A site lined with leucine, valine and methionine but bordered by charged residues poses a double problem: a binder must cover the nonpolar surface without stranding charges away from water or a partner. The site here belongs to a STAS/SEC14 domain-containing protein from Reyranella sp.

Target sequence: MPLHWTVDSKERLVITIADGDITRDEAESYIAAVNGAGTHTYRKLFDGSRGDTRMTSEDMLALGVQIRKWQAAGGSNPGPIAVVVPPDKAELLSRVLGILATADRPMRVFSESEPARRWIDSLPK

The starting design is an 82-residue minibinder that lays its first helix across the site, supported by a second.

Starting sequence: NKKKRKELEEELERLKRELQLLQDEVIFTLIMYVVFHKGDDGGDDDEEEEEEKFKKYMRDKMKEIQKVKEKIIRVERELAKL

Folding the sequences together gives this model.
């Protein structure tokens, strides 16, 4: 399965690993499962460094709209996010996330999973 | 007046929540596009078309975000007058 995740309710942490070709159906199922588990305010580590997709821009835009709808139903402040990406994409994504991020939600981009894990572990549960 | 202040504070909270949801939508969509989308499938017309669709999405969403930010500023100014 290209998309693998774990939910740790004691640590209030969701870890997601993308490894291989992710379909729209898999992404929709993942988002529904994470939201259904009541993890909106959990800390999140998303490692997409080995992920890939054949989804179109229209598919990705539709997923973004679905995320907005599910988060609206959740009603709470979303938790911090660490994102692991291939090194050649890290600088660009860091700049854009810095522009878009709110002061209330820490977000950081990493090129390696170990620093990402250390950072997310240092944040309040 | 206390009733007007309460109404404006509730509207401000609604607008700030709307802004956060818009920003989260855009951030997640951008992450999926930048991280997962293979841009090296040969550099043909289909790749340029996908890039233009994404650029249009970003322009439209940044306009939407700006409109909500402007509404927040107006409500904050009204609260400051009370």
């Amino acid at each position: 399965m290209p998309l693998h995740w774990t939910v740790d309710s004691k640590e209030r942490l969701v870890i997601t690993i993308a490894d291989g070709d992710i379909t729209r159906d898999e992404a929709e199922s993942y988002i529904a499962a994470v939201n259904g588990a009541g993890t909106h305010t959990y800390r999140k580590l998303f490692d997409g460094s080995r992920g890939d997709t054949r989804m179109t821009s229209e598919d990705m835009l539709a997923l973004g709209v679905q995320i907005r709808k599910w988060q609206a139903a959740g009603g709470s402040n979303p938790g911090p996010i660490a994102v692991v990406v291939p090194p050649d994409k890290a600088e660009l994504l860091s700049r854009v996330l810095g522009i878009l991020a709110t002061a209330d939600r820490p977000m950081r981009v990493f090129s390696e999973s170990e620093p990402a894990r250390r950072w997310i572990d240092s944040l309040p549960k | 007046n206390k009733k007007k202040r309460k109404e404006l504070e509730e509207e401000l909270e609604r607008l700030k929540r709307e802004l956060q949801l818009l920003q989260d939508e855009v951030i997640f969509t951008l992450i999926m596009y930048v991280v997962f989308h293979k841009g090296d499938d040969g550099g043909d017309d289909d790749e340029e078309e996908e890039e233009e669709k994404f650029k249009k999405y970003m322009r439209d969403k940044m306009k939407e975000i700006q409109k909500v930010k402007e509404k927040i500023i107006r409500v904050e100014r009204e609260l400051a007058k009370l």

All structures and effects described here are computed, and none has been confirmed by experiment. Each trial makes swaps in the best binder so far, called the parent sequence.

The first trial puts valine in place of Leu22, aspartate in place of Glu25, glutamate in place of Val35 and arginine in place of Glu64. Leu22 packs against target Arg68, both glutamates form salt bridges with it, and Val35 touches target Val85. The variant's predicted binding falls far below the parent's. No reliable complex emerges; disturbed pairing with Arg68 and a charge beside Val85 are both plausible causes.

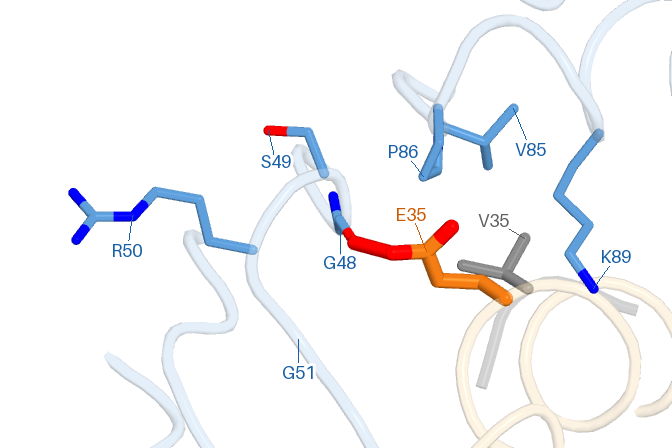
Glutamate in place of Val35 near target Val85, Pro86 and Lys89, with the old side chain gray, the new orange and target residues blue. Only one of the repeated predictions is pictured each time, with dashes for its possible hydrogen bonds; the discussion ignores those that don't recur across predictions.

The second trial puts histidine in place of Gln20, which rests on target Pro78. Predicted affinity rises, and the variant becomes the parent sequence. Histidine adds packing on target Asn77 and a hydrogen bond to Asp104, suggesting that a polar ring suits these loops.

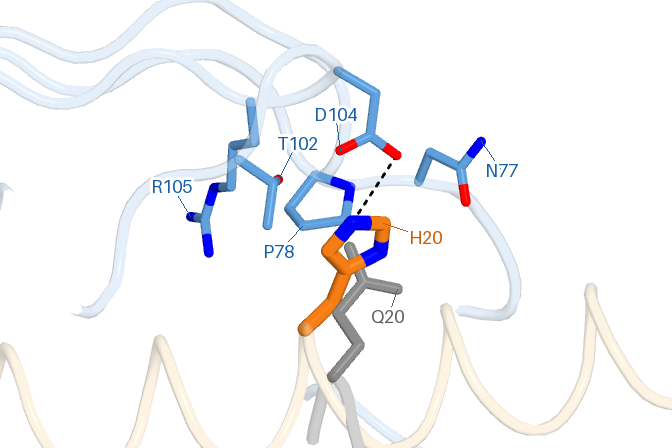
Histidine in place of Gln20, near target Asn77, Pro78 and Asp104.

The third trial puts aspartate in place of Lys16, lysine in place of Glu50 and glutamine in place of Met62. The original residues respectively graze target Asp104, hydrogen-bond to Ser57 and pack on Ile99 and Leu100. Against the parent, this variant is predicted to bind more weakly. Each swap could contribute: Asp16 faces a like charge, Lys50 loses the hydrogen bonds and Gln62 gives up nonpolar packing.

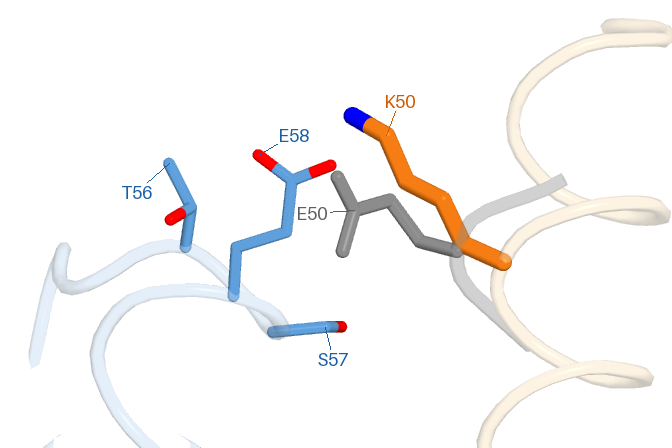
Lysine in place of Glu50, near target Ser57.

The fourth trial puts only aspartate in place of Glu25, which packs on target Gly64 and pairs with Arg68. The prediction is for worse binding. Aspartate keeps the charge but scarcely reaches Arg68, so the salt bridge apparently needs glutamate's extra methylene.

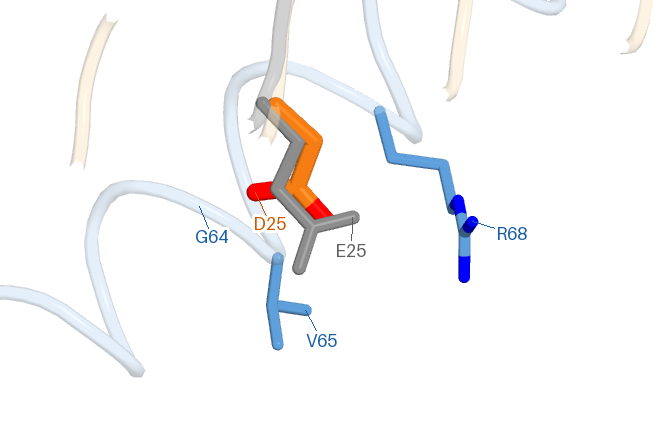
Aspartate in place of Glu25, near target Gly64 and Arg68.

The fifth trial puts arginine in place of Phe28, asparagine in place of Leu30, leucine in place of Val35 and tyrosine in place of His37. The originals cover nonpolar target residues, including Ile67, Val96, Val85 and Met60, respectively. Once these swaps are introduced, the modelled interaction weakens sharply. The binder has no dependable placement, perhaps because arginine and asparagine are costly to bury here.

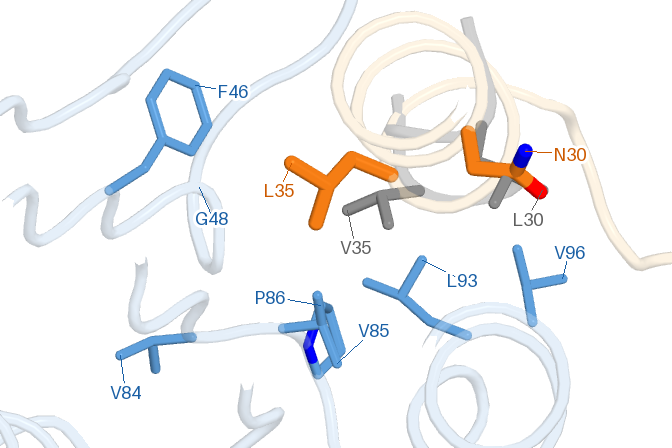
Leucine in place of Val35 and asparagine in place of Leu30, near target Val85, Leu93 and Val96.

The sixth trial puts arginine in place of Lys16, tyrosine in place of Asp24, and leucine in place of both Phe28 and Ile31. Lys16 grazes target Asp104, Asp24 pairs with Arg105, Phe28 packs on Leu63 and Ile67, and binder Ile31 meets target Val83. Interaction is predicted to be strongly disfavoured. With no trustworthy pose, the removed salt bridge and reshaped nonpolar face remain only candidate explanations.

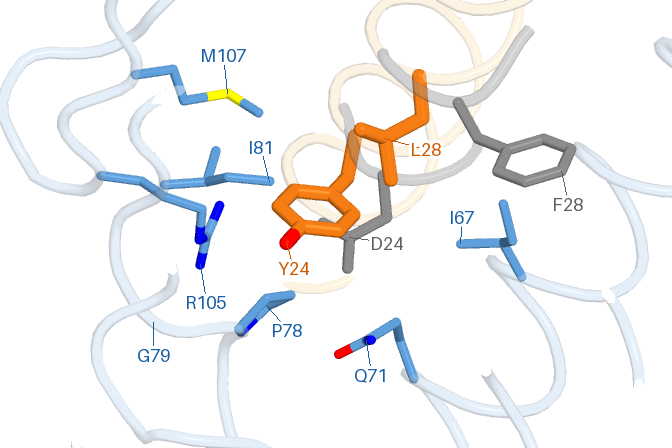
Tyrosine in place of Asp24 and leucine in place of Phe28, near target Ile67, Gln71 and Arg105.

The seventh trial puts glutamine in place of His20, lysine in place of Gln23 and valine in place of Thr29. His20 hydrogen-bonds to target Asp104, Gln23 to Arg105 and the Leu100 backbone, and Thr29 brushes Leu61. Predicted binding parallels the parent's, and the parent stays. The bonds to Asp104 and Arg105 disappear, possibly offset by new packing of Lys23 on Leu100 and Val29 on Leu61.

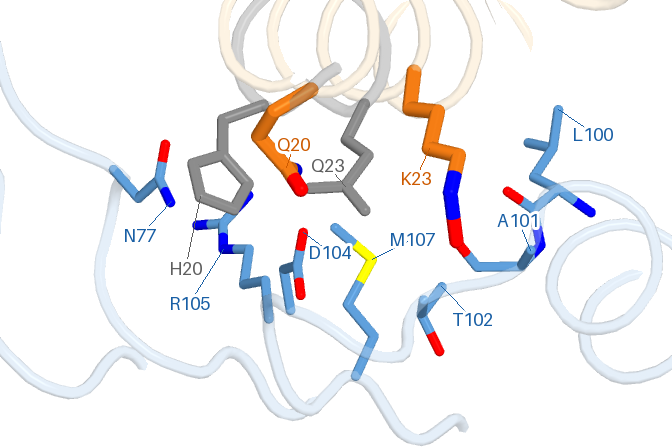
Glutamine in place of His20 and lysine in place of Gln23, near target Leu100, Asp104 and Arg105.

The eighth trial puts alanine in place of Gln23, with those same hydrogen bonds, and leucine in place of Phe36, which fills a pocket including target Ala18, Ile22, Phe46 and Thr53. Computed affinity climbs, and both swaps are carried forward. Ala23 packs on target Leu100, as binder Ile27 and Ile65 now do, while Leu36 loses the pocket's first three residues. Closer packing around Leu100 may help, but neither swap is isolated.

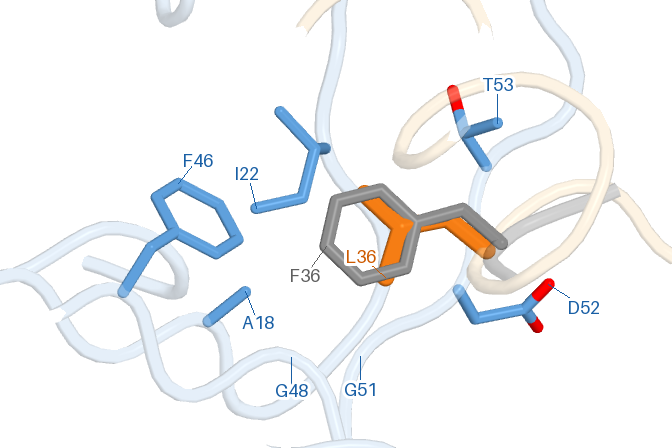
Leucine in place of Phe36, near target Ile22, Phe46 and Thr53.

The ninth trial puts tyrosine in place of His20, phenylalanine in place of Ile27, isoleucine in place of Tyr57 and tryptophan in place of Ile65. His20 touches target Pro78 and Arg105, Tyr57 covers Leu61, and both isoleucines meet Leu100. This variant is expected to bind far more weakly. Tyr20 shifts to target Asp104 and Phe27 leaves Leu100 for Ile81 and Val83, yet all four positions keep contacts. These do not explain the drop, though three bulkier side chains may strain the fit.

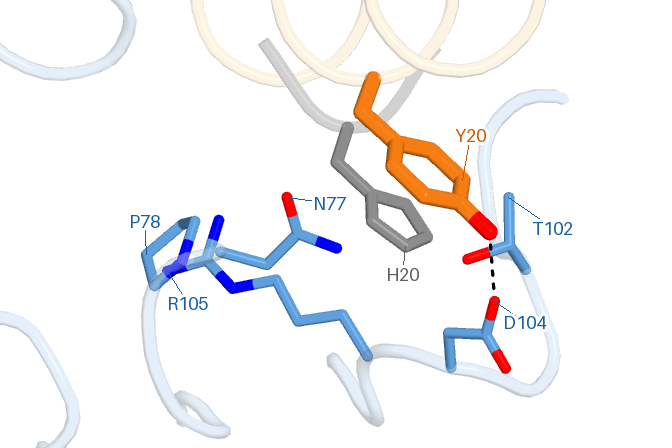
Tyrosine in place of His20, near target Asn77, Thr102 and Asp104.

The tenth trial puts tryptophan in place of Arg17, which hydrogen-bonds to the backbone of target Ala72 and Ser76. The prediction shows no real difference, so arginine stays. The indole lies against target residues Ala72 and Gly75 to Asn77, apparently an even exchange of hydrogen bonding for packing.

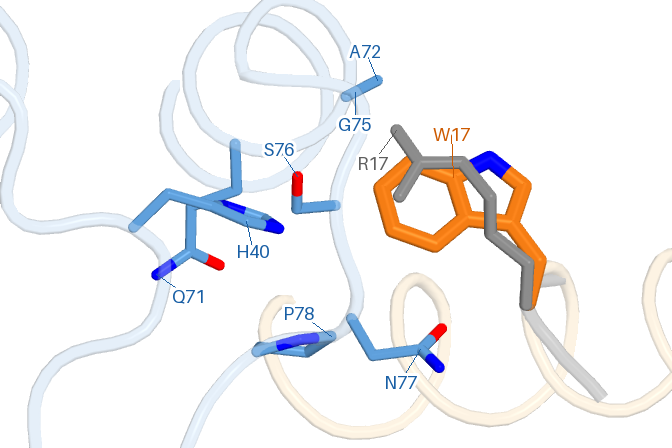
Tryptophan in place of Arg17, near target Ala72, Gly75 and Ser76.

The eleventh trial puts tyrosine in place of Leu21, isoleucine in place of Leu30, and lysine in place of both Leu36 and Glu50. These positions respectively touch target Arg68, Val96, the Gly48 to Thr53 region and Ser57. With the swaps introduced, the predicted interaction weakens. Tyr21 and Ile30 find additional partners, but Lys36 loses most of its pocket contacts and Lys50 its bonds to Ser57, making the lysines the likelier causes.

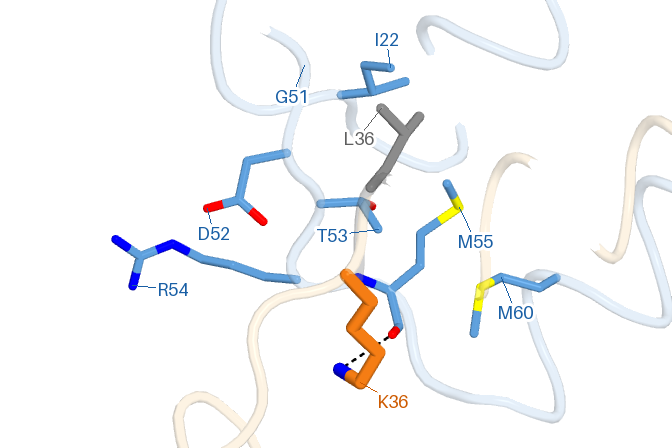
Lysine in place of Leu36, near target Thr53 and Met55.

The twelfth trial puts isoleucine in place of Leu36, which touches target Gly48 and Gly51 to Thr53. Interaction is predicted to be favoured, and isoleucine joins the parent sequence. It regains target Ile22 and Phe46, although the backbone hydrogen bond to Thr53 disappears. Since these residues are isomers, shape is the likely reason.

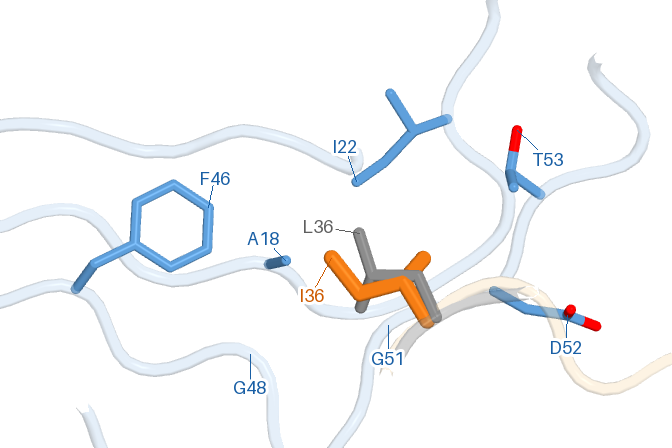
Isoleucine in place of Leu36, near target Ile22, Phe46 and Thr53.

The thirteenth trial puts lysine in place of Gly39, a loop residue with no lasting target contact. Modelled binding matches the parent's, and the swap is set aside. Lysine finds no steady partner either, which probably explains the indifference.

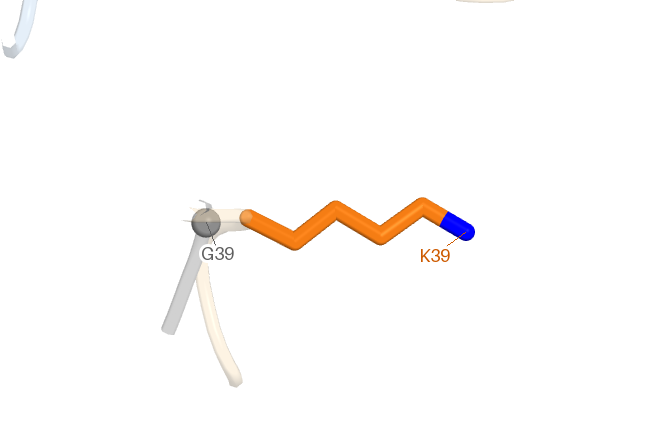
Lysine in place of Gly39, with no target residue close enough to draw.

The fourteenth trial puts phenylalanine in place of His20, valine in place of Phe28 and isoleucine in place of Met32. His20 lies against target Pro78 and Arg105, Phe28 against Leu63 and Ile67, and Met32 against Thr53 and Met60. Predicted affinity sinks far below the parent's. No convincing complex forms; the shorter, branched replacements at 28 and 32 may leave the central surface poorly filled.

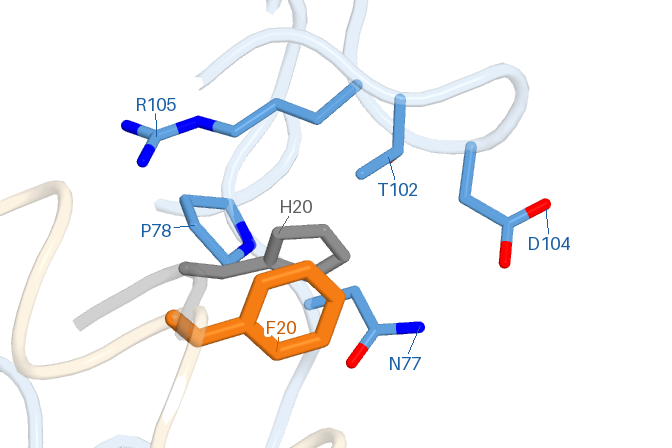
Phenylalanine in place of His20, near target Pro78 and Arg105.

The fifteenth trial puts valine in place of Thr29, lysine in place of Gly39 and glutamine in place of Glu50. Thr29 touches target Leu61, Gly39 has no steady partner, and Glu50 hydrogen-bonds to Ser57. The variant is predicted to bind more tightly and becomes the parent sequence. Contacts at these positions are unchanged and do not explain the gain. Valine may suit Leu61 better, or glutamine may ease repulsion from target Glu58, which now pairs with binder Lys53.

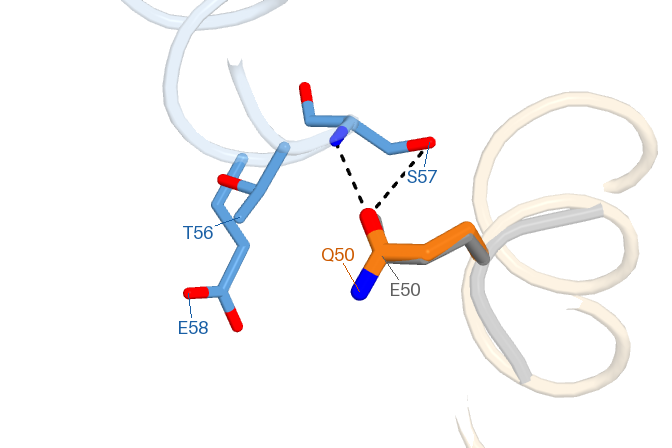
Glutamine in place of Glu50, near target Ser57 and Glu58.

The sixteenth trial puts alanine in place of Leu21, glutamate in place of Val34, isoleucine in place of Lys53 and phenylalanine in place of Tyr57. The originals respectively meet target Gln71 and Ala72, Leu92 and Leu93, Glu58, and Leu61. The prediction is for better binding, and all four are kept. Glu34 forms a salt bridge with target Lys89, Ala21 adds contact with Arg68, Ile53 trades its predecessor's salt bridge for packing on Ser57 and Glu58, and Phe57 stays on Leu61. The new ion pair plausibly helps, but credit cannot be divided.

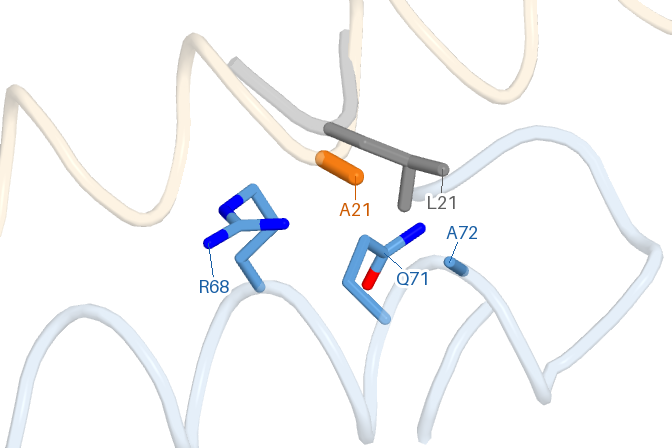
Alanine in place of Leu21, near target Arg68, Gln71 and Ala72.

This variant is the best overall, with a confidently modelled interface and far stronger predicted binding than the starting design.

Final sequence: NKKKRKELEEELERLKRELHALADEVIFVLIMYEVIHKKDDGGDDDEEEQEEIFKKFMRDKMKEIQKVKEKIIRVERELAKL

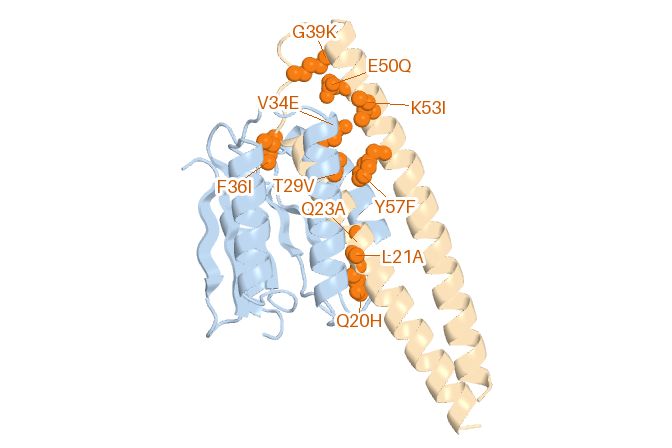
The final complex, with the target pale blue, the binder pale orange and side chains that differ from the start as orange spheres.

The predictions favour a nonpolar face on the binder's first helix: Ile27 against target Leu97, Leu100 and Met107, Phe28 against Leu63 and Ile67, and Val29 to Met32 and Val35 covering the neighbouring surface. At position 36, isoleucine is preferred to leucine for reaching target Ile22 and Phe46. From the second helix, Phe57 covers target Leu61, and Met62 and Ile65 cover Leu100.

Around this core, the favoured designs match acids to the target's bases: Asp24 to Arg105, Glu34 to Lys89 and, most clearly, the full length of Glu25 to Arg68. Histidine suits position 20, glutamine at 50 preserves the bonds to target Ser57, and alanine suffices at 21 and 23. The predictions argue against shortening Glu25 and, less directly because these swaps come in groups, against replacing Phe28, placing charge at 35 or 36, putting lysine at 50, or enlarging several packed side chains at once.